The starting design is a nanobody modelled against the N-terminal domain of a bacterial Gfo/Idh/MocA-like oxidoreductase.

Target: MQKSKVGIIGCGKISGIYLQRCKLFEILDVVACADIDIEKAKKRVKEFNVPKACSVEELLCDGEIEIIVNLTIPQAHAEENVGQR

Starting nanobody: QVQLQESGGGLVQTGGSLRLSCKASGRTSSITQMAWSRQAPGKQREFVASIVYLSSFPYYSGSVKGRFTVSRDNAKETVYLQMNDLKPEDSAVYYCAAVGGGIIAQRVRFFDYWGRGTQVTVSS

This is the structural model for those sequences.
């Protein structure tokens, strides 16, 4: 089964929860994490065995990534209100 | 919900120009990306261009890069597609699409909301 390639922008605490959840889905493969603080991205890629930590611009320009999840904006942090949607 | 309405389609000669508009209404604050796709008779729907709200970062398919420009008017909740140097193979129904929830989609199958489409016909 070929998985959809996912990139993550924002490697703070929410990214840990998100990366854990992505392992539960057979069709998703997180291939890159990006943060303006590259050390946060490097920590998350090591922790979750993600192939690449990169800049936000590099992530946006990577044509192999099919879905990008931007965890730095309030809409991404509203997952606790999913039932209201 | 988000509702999308396209306008600006029509008949134009080869080499001509058209500008498409897509106005978003409803829960527009949730939108993170708007996009254009197109579908010609007998063909699959294909990606044309998109614009990411985070930085107004544009994406273009190879077939339209250099000829089409996507842009955004935040005040009017409207995205435009300027189409220059049009060719007969550009004839299609053009659809506006949108993505929300912090998602930036790089494939048509991941777009959340769709307009009804506007016809573009380029005559030889």
């Amino acid at each position: 089964m070929q998985k959809s390639k996912v990139g993550i922008i924002g490697c703070g605490k929410i990214s840990g929860i998100y990366l854990q959840r992505c392992k539960l889905f057979e069709i998703l493969d997180v291939v890159a994490c990006a943060d303006i603080d590259i050390e946060k991205a490097k920590k998350r890629v090591k922790e979750f065995n993600v192939p690449k930590a990169c800049s936000v611009e590099e992530l946006l320009c990577d044509g192999e990534i099919e879905i990008i999840v931007n965890l730095t904006i309030p809409q991404a942090h509203a997952e606790e209100n999913v039932g209201q949607r | 919900q988000v509702q999308l309405q396209e306008s600006g389609g029509g008949l134009v000669q080869t080499g001509g120009s058209l500008r498409l508009s897509c106005k978003a209404s409803g829960r527009t604050s949730s939108i993170t990306q708007m996009a254009w796709s197109r579908q010609a008779p007998g063909k699959q729907r294909e990606f044309v261009a998109s614009i990411v709200y985070l930085s107004s970062f544009p994406y273009y398919s190879g077939s339209v890069k250099g000829r089409f420009t996507v842009s955004r008017d935040n005040a009017k909740e409207t995205v435009y597609l300027q189409m220059n140097d049009l060719k007969p193979e550009d004839s299609a129904v053009y659809y506006c699409a949108a993505v929300g929830g912090g998602i930036i989609a790089q494939r048509v199958r991941f777009f959340d909301y769709w307009g009804r489409g506007t016809q573009v016909t380029v005559s030889s």

Numbering runs sequentially along each chain, not by an antibody scheme. The binder's CDR3 lies along a target strand, its Gly102, Ile104 and Gln106 pairing backbone to backbone with target Asn70, Ile68 and Glu66. CDR2 rests against the target helix carrying Leu60 and Cys61. All structures and binding outcomes here are computed, not measured.

## Thr32 and Arg107

Binder Thr32 grazes target Ile73, while Arg107 packs against and salt-bridges target Glu66. Does T32I/R107K bind more tightly or more loosely than the start?

Far more loosely, by prediction, and no reliable pose emerges. Lysine keeps the charge but may miss arginine's broad hydrogen-bonding tip, though either mutation could be responsible.

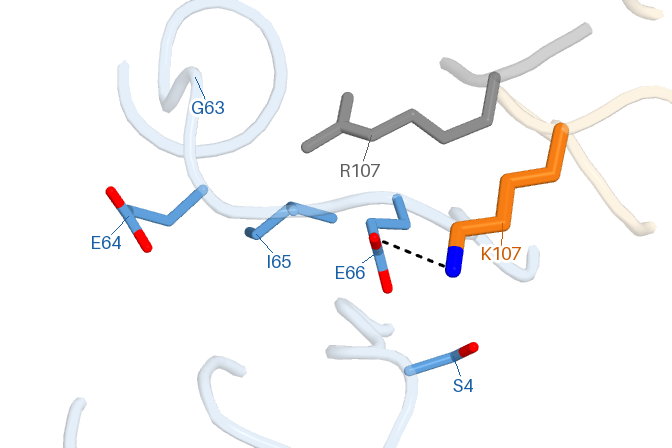
R107K near target Glu66, with the old side chain gray, the new one orange and target residues blue. The close-ups each come from a single predicted structure, whose polar contacts are dashed; the description keeps to bonds found in a majority of the models.

## Gly101 and Gln106

Binder Gly101 brushes target Ala76, and Gln106 lies against target Ile65 and Glu66. Suppose G101V/Q106N is introduced: what happens?

Predicted binding weakens sharply, leaving the placement uncertain. Valine may restrict the loop, or the shorter asparagine may lose glutamine's packing.

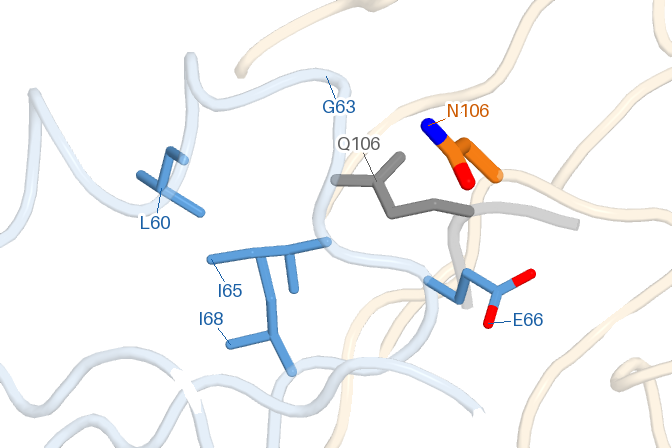
Q106N overlaid on the earlier pose, near target Ile65 and Glu66.

## Thr32 and Ile104

Binder Thr32 skims target Ile73; Ile104 pairs with and packs against target Ile68. True or false: T32M/I104F binds about as well as the start?

False; it is predicted to bind far worse, with no settled pose. A phenyl ring may fit poorly against the strand, although methionine could contribute.

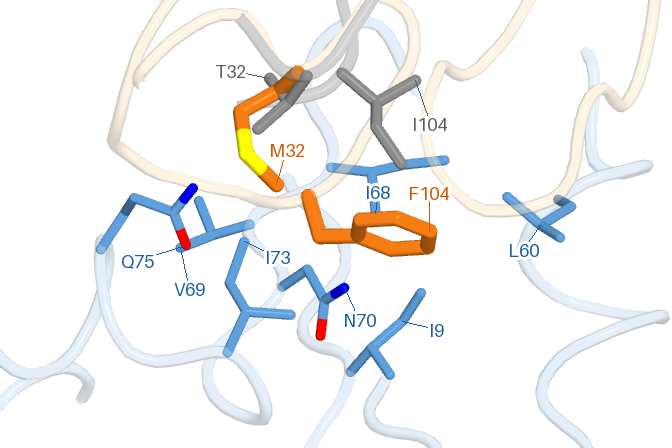
I104F and T32M overlaid on the earlier pose, near target Ile68 and Ile73.

## Ser30 and Ile103

Binder Ser30 hardly reaches target Gln75, while Ile103 rests on target Ile67 and Val69. Does S30T/I103D hurt binding?

Yes, the model expects a large loss and cannot place the binder reliably. Aspartate's short side chain may hold its charge too close to this nonpolar surface.

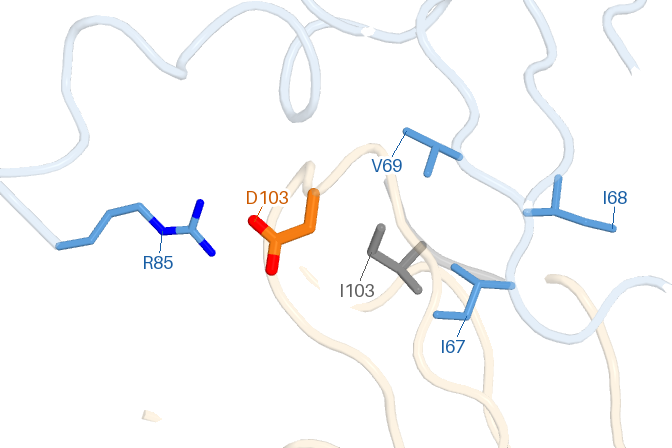
I103D overlaid on the earlier pose, near target Ile67 and Val69.

## Gly102 and Phe110

Binder Gly102 pairs with target Asn70, and Phe110 covers target Ile67. Up, down or flat for G102N/F110V?

Far down, in prediction, with no dependable pose. A side chain at 102 may disturb the backbone pairing, and valine offers less surface than phenylalanine.

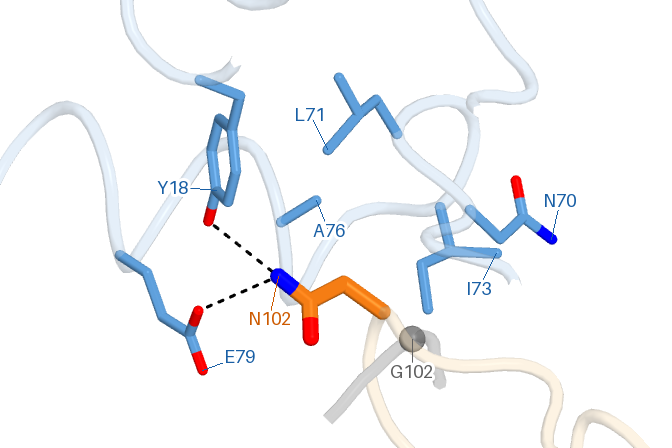
G102N near target Asn70, Ile73 and Ala76.

## Ser29, Ser55 and Ile103

Binder Ser29's backbone hydrogen-bonds to target Gln75, Ser55 grazes target Leu60, and Ile103 contacts target Ile67 and Val69. Is S29L/S55E/I103E an improvement?

No; predicted binding is about the same, so the starting design stays. Leu29 loses the hydrogen bond and Glu55 makes no lasting contact. Glu103 still packs on Ile67 and salt-bridges target Arg85. Its extra length over aspartate plausibly lets it reach that charged partner.

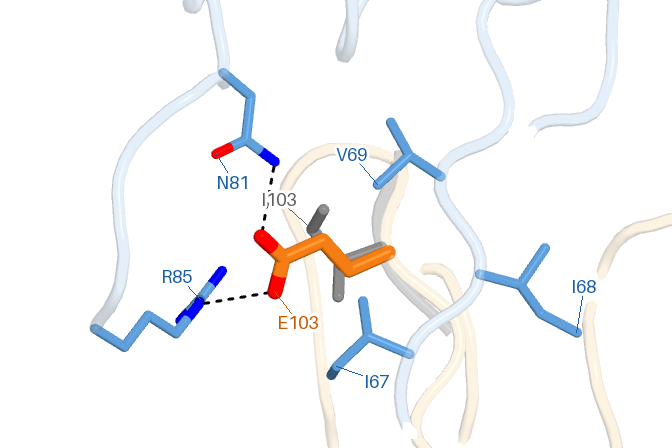
I103E near target Ile67, Val69 and Arg85.

## Phe57 and Phe110

Binder Phe57 sits on target Leu60 and Cys61, and Phe110 on target Ile67. Is binding tighter or looser with F57Y/F110L?

Much looser, the model suggests, with no clear pose. Tyrosine adds a hydroxyl near a nonpolar patch and leucine removes a ring; either might matter.

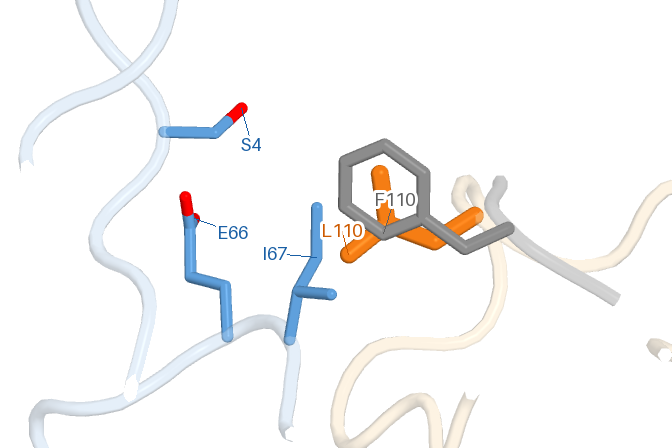
F110L near target Glu66 and Ile67.

## Ser30 and Ile104

Binder Ser30 brushes target Gln75, and Ile104 lies against target Ile68. What would S30L/I104V do?

Predicted binding falls steeply, and the pose becomes unreliable. Valine is only one carbon smaller, so the fit at 104 may be exacting, unless Leu30 is the cause.

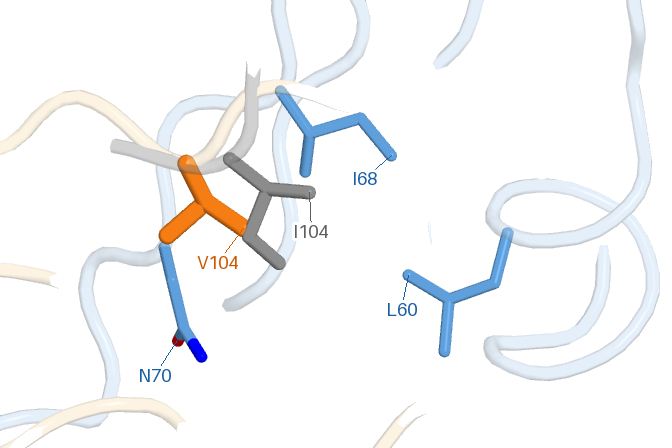
I104V near target Leu60 and Ile68.

## Ser55 and Phe110

Binder Ser55 skims target Leu60, while Phe110 contacts target Ile67. S55R/F110W binds about as well as the start: true or false?

False; it is predicted to bind better and becomes the best design so far. Trp110 packs against target Glu66, Ile67 and Arg85 and hydrogen-bonds to Glu66, although binder Arg107 loses its salt bridge. Arg55 only grazes target Ile36 and Glu57, so the larger indole ring, with its NH donor, is the likelier contributor.

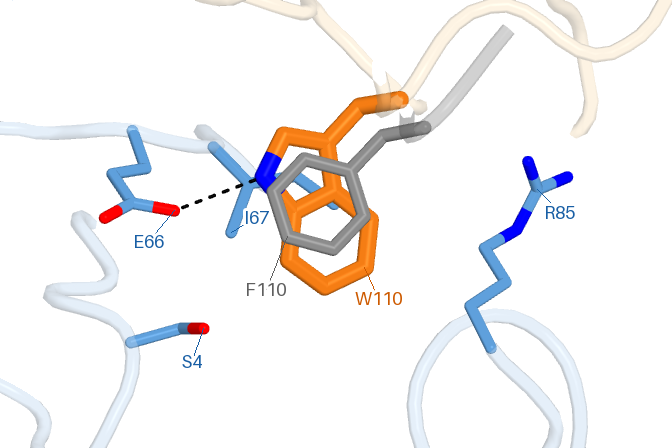
F110W near target Glu66, Ile67 and Arg85.

## Tyr59, Ile104 and Arg109

Binder Tyr59 packs on target Leu60 and hydrogen-bonds to its backbone. Ile104 pairs with target Ile68, and Arg109 engages target Ser4 and Glu66. Does Y59F/I104D/R109S hurt?

Yes, heavily in prediction, and no trustworthy pose remains. The variant removes polar partners and puts charge against Ile68, so several causes are possible.

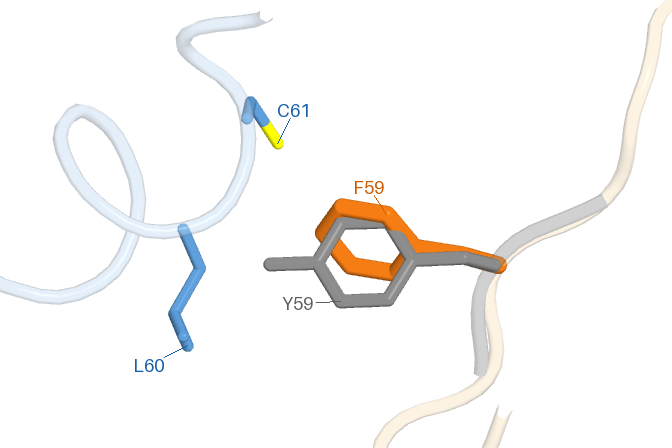
Y59F overlaid on the earlier pose, near target Leu60 and Cys61.

## Phe57, Gly101 and Arg107

Binder Phe57 covers target Leu60 and Cys61, and Gly101's backbone hydrogen-bonds to target Asn81. Arg107 contacts target Glu66 and the Gly63 backbone. Does F57L/G101S/R107Y send binding up, down or nowhere?

Steeply down, as computed, with the placement unresolved. Reduced packing, a stiffer loop or lost positive charge could each contribute.

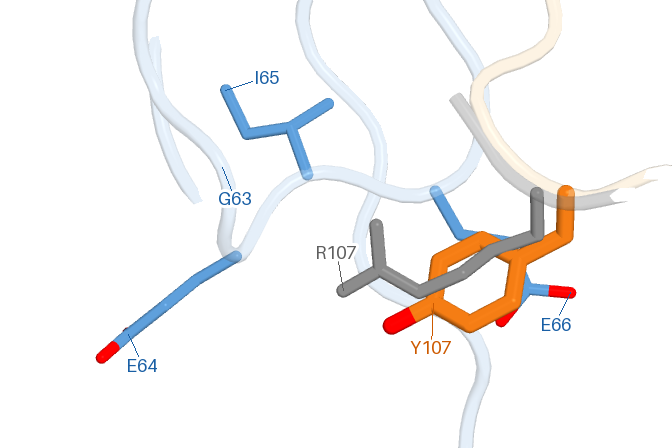
R107Y near target Gly63 and Glu66.

## Phe57, Ile104 and Arg107

These binder residues touch target Leu60 and Cys61, Ile68, and Gly63 and Glu66, respectively. Does F57A/I104T/R107N improve on the best design so far?

No, it is a large predicted regression with no convincing pose. Every replacement is smaller, probably thinning the packing across both loops.

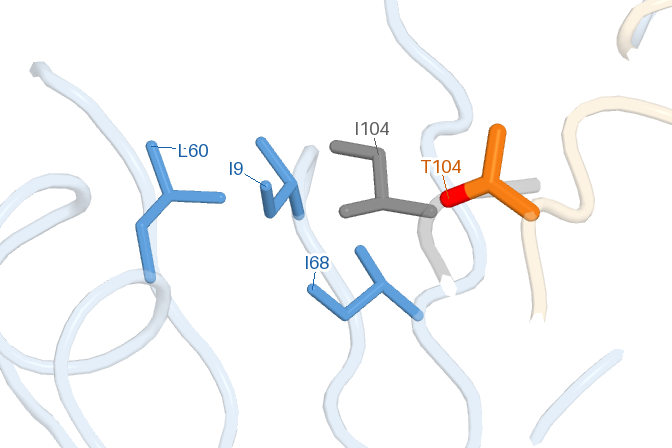
I104T near target Leu60 and Ile68.

## Val52 and Gln106

Binder Val52 has no lasting target contact; Gln106 packs on target Ile65 and Glu66. Does V52A/Q106R bind more tightly or more loosely?

Far more tightly, by prediction, making it the best design so far. Arg106 keeps the Glu66 backbone pairing and hydrogen-bonds to the backbones of target Leu60, Asp62 and Ile65. Its long, donor-rich side chain seems suited to the carbonyls where the helix ends.

Binder Leu54 now packs on Leu60, Tyr59 shifts to target Gly63, and Arg107 regains its salt bridge. Ala52 makes no contact but could help indirectly.

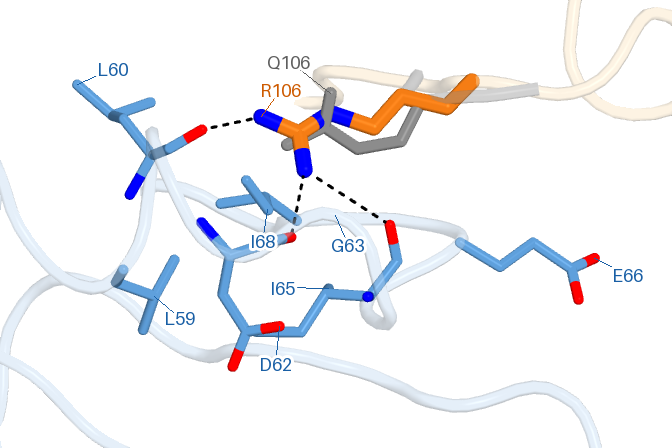
Q106R near target Leu60, Asp62, Ile65 and Glu66.

## Ile31, Gln33 and Tyr53

None of these binder residues touches the target consistently. Suppose I31L/Q33A/Y53S is introduced: what follows?

Predicted binding improves, and this becomes the best design so far. The new residues also stay clear of the target, but binder Tyr59 gains a hydrogen bond to target Gly63's backbone and Arg106 packs on target Glu66. The loops may settle better; direct contacts do not explain the gain.

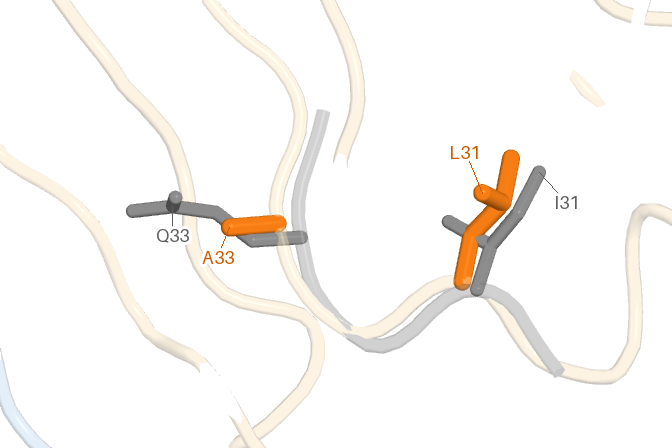
I31L and Q33A, with no target residue close enough to draw.

## Ser29 and Asp112

Binder Ser29 now just brushes target Gln75, and Asp112 salt-bridges target Arg85. True or false: S29K/D112V matches the best design so far?

False; predicted binding is worse. Lys29's backbone hydrogen-bonds to Gln75, but Val112 loses the salt bridge, and binder Trp110 loses its Arg85 packing and Glu66 hydrogen bond. Aspartate may hold Arg85 in place against the indole.

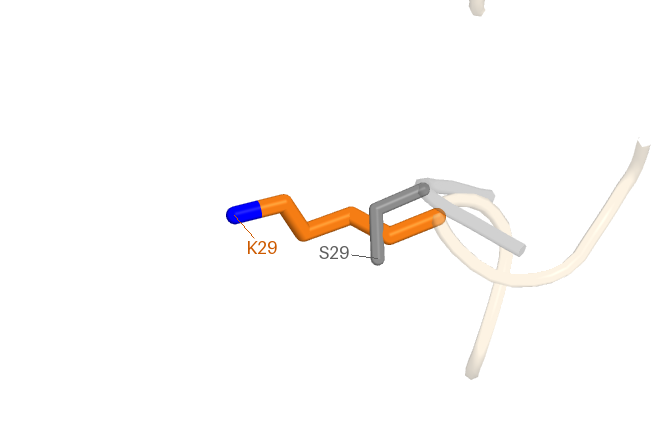
S29K, with no target residue close enough to draw.

## Ser30 and Arg106

Binder Ser30 grazes target Gln75, and Arg106 hydrogen-bonds to the target backbone around Asp62. Does S30V/R106H hurt binding?

Yes, it is predicted to. Val30 makes no stable contact and binder Tyr59 loses its hydrogen bond, yet His106 keeps arginine's partners. The contacts explain little, though a mostly neutral histidine may suit this acidic region less.

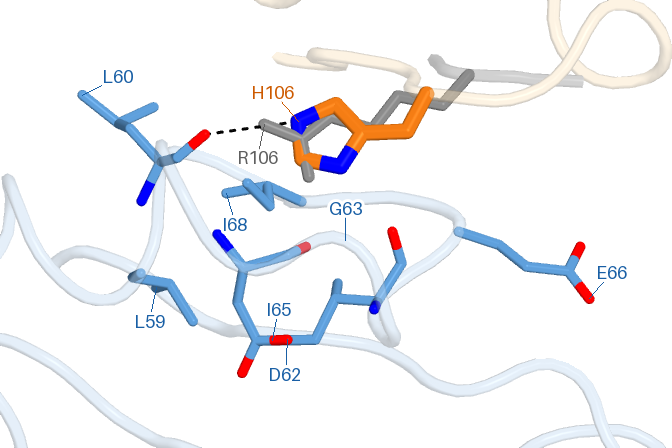
R106H near target Leu60, Asp62, Ile65 and Glu66.

## Ser30, Arg106 and Trp110

Binder Ser30 skims target Gln75, Arg106 grips the target backbone, and Trp110 spans target Glu66, Ile67, Val82 and Arg85. Up, down or flat for S30V/R106M/W110L?

Sharply down in the model, with no secure pose. Methionine and leucine lack side-chain hydrogen-bond donors, which probably loosens both anchors.

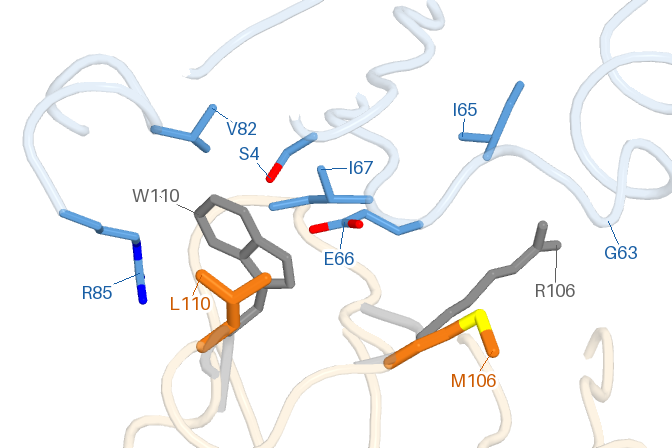
R106M and W110L overlaid on the earlier pose, near target Ile65, Glu66, Ile67 and Arg85.

## Trp110 and Asp112

Binder Trp110 hydrogen-bonds to target Glu66 and covers Ile67, Val82 and Arg85; Asp112 pairs with that arginine. Is W110H/D112A an improvement?

No, predicted binding is far worse. His110 reaches only Ile67, Ala112 loses the salt bridge, and binder Ile103 slips off target Ile67 and Val82. The whole cluster appears to loosen.

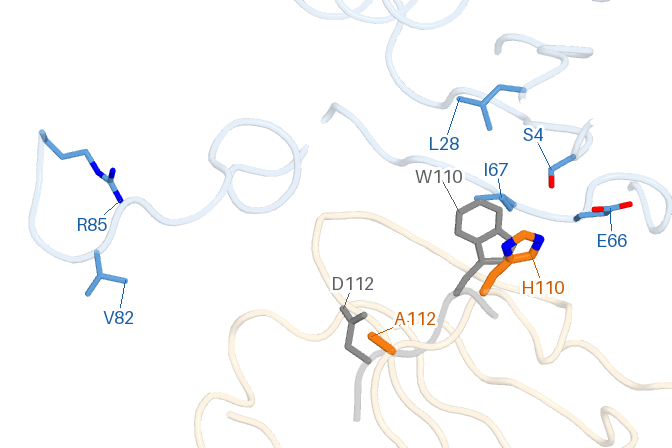
W110H and D112A near target Ile67, Val82 and Arg85.

## Ser30 and Tyr59

Binder Ser30 brushes target Gln75, while Tyr59 packs on target Gly63 and hydrogen-bonds to its backbone. Is S30H/Y59S tighter or looser?

Neither; it is predicted to bind about as well and is not carried forward. Both new residues lack persistent contacts, suggesting that Tyr59's contribution is dispensable here.

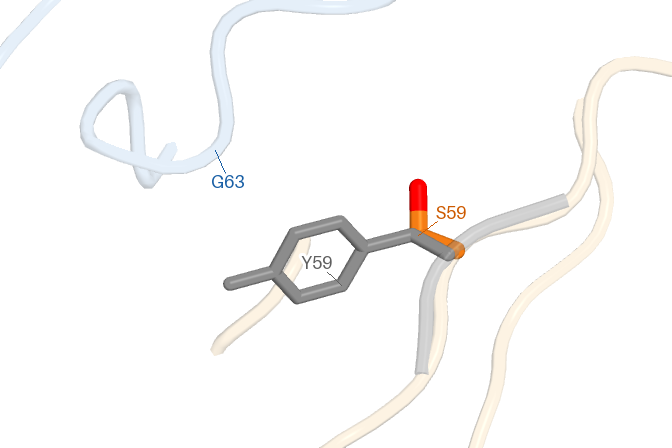
Y59S near target Gly63.

## What this target wants

The best design overall carries I31L/Q33A/V52A/Y53S/S55R/Q106R/F110W. It has a confidently modelled interface and is predicted to bind far better than the start.

Final nanobody: QVQLQESGGGLVQTGGSLRLSCKASGRTSSLTAMAWSRQAPGKQREFVASIASLRSFPYYSGSVKGRFTVSRDNAKETVYLQMNDLKPEDSAVYYCAAVGGGIIARRVRWFDYWGRGTQVTVSS

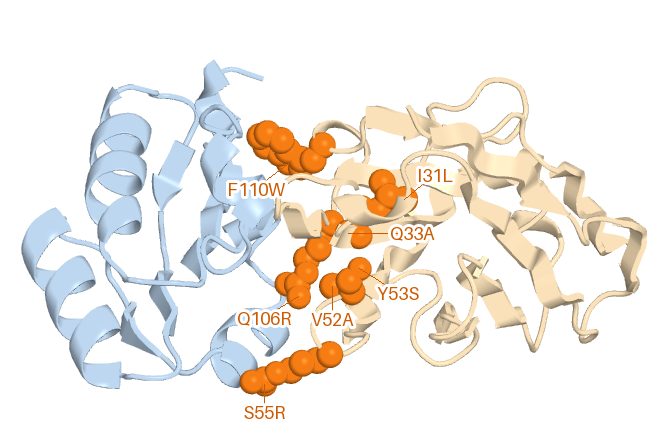
The final complex, with the target pale blue, the binder pale orange and side chains that differ from the start as orange spheres.

The predictions favor a CDR3 that pairs with the target backbone from Glu66 to Asn70, keeping binder Gly102 and a closely fitting Ile104. They favor arginine at 106 to donate hydrogen bonds at the helix end, and Arg107 beside target Glu66. Across target Ile67, Val82 and Arg85, they prefer the broad ring of Trp110, flanked by Ile103 and an acidic Asp112. In CDR2, Phe57 and Leu54 supply nonpolar cover for target Leu60.

Binder position 59 appears more forgiving, and 103 can take glutamate. The predictions argue against shrinking 110, replacing Phe57, Ile104 or Arg107, removing the charge at 106 or 112, and adding side chains at 101 or 102. Because every variant combines mutations, each of these single-position preferences remains an inference.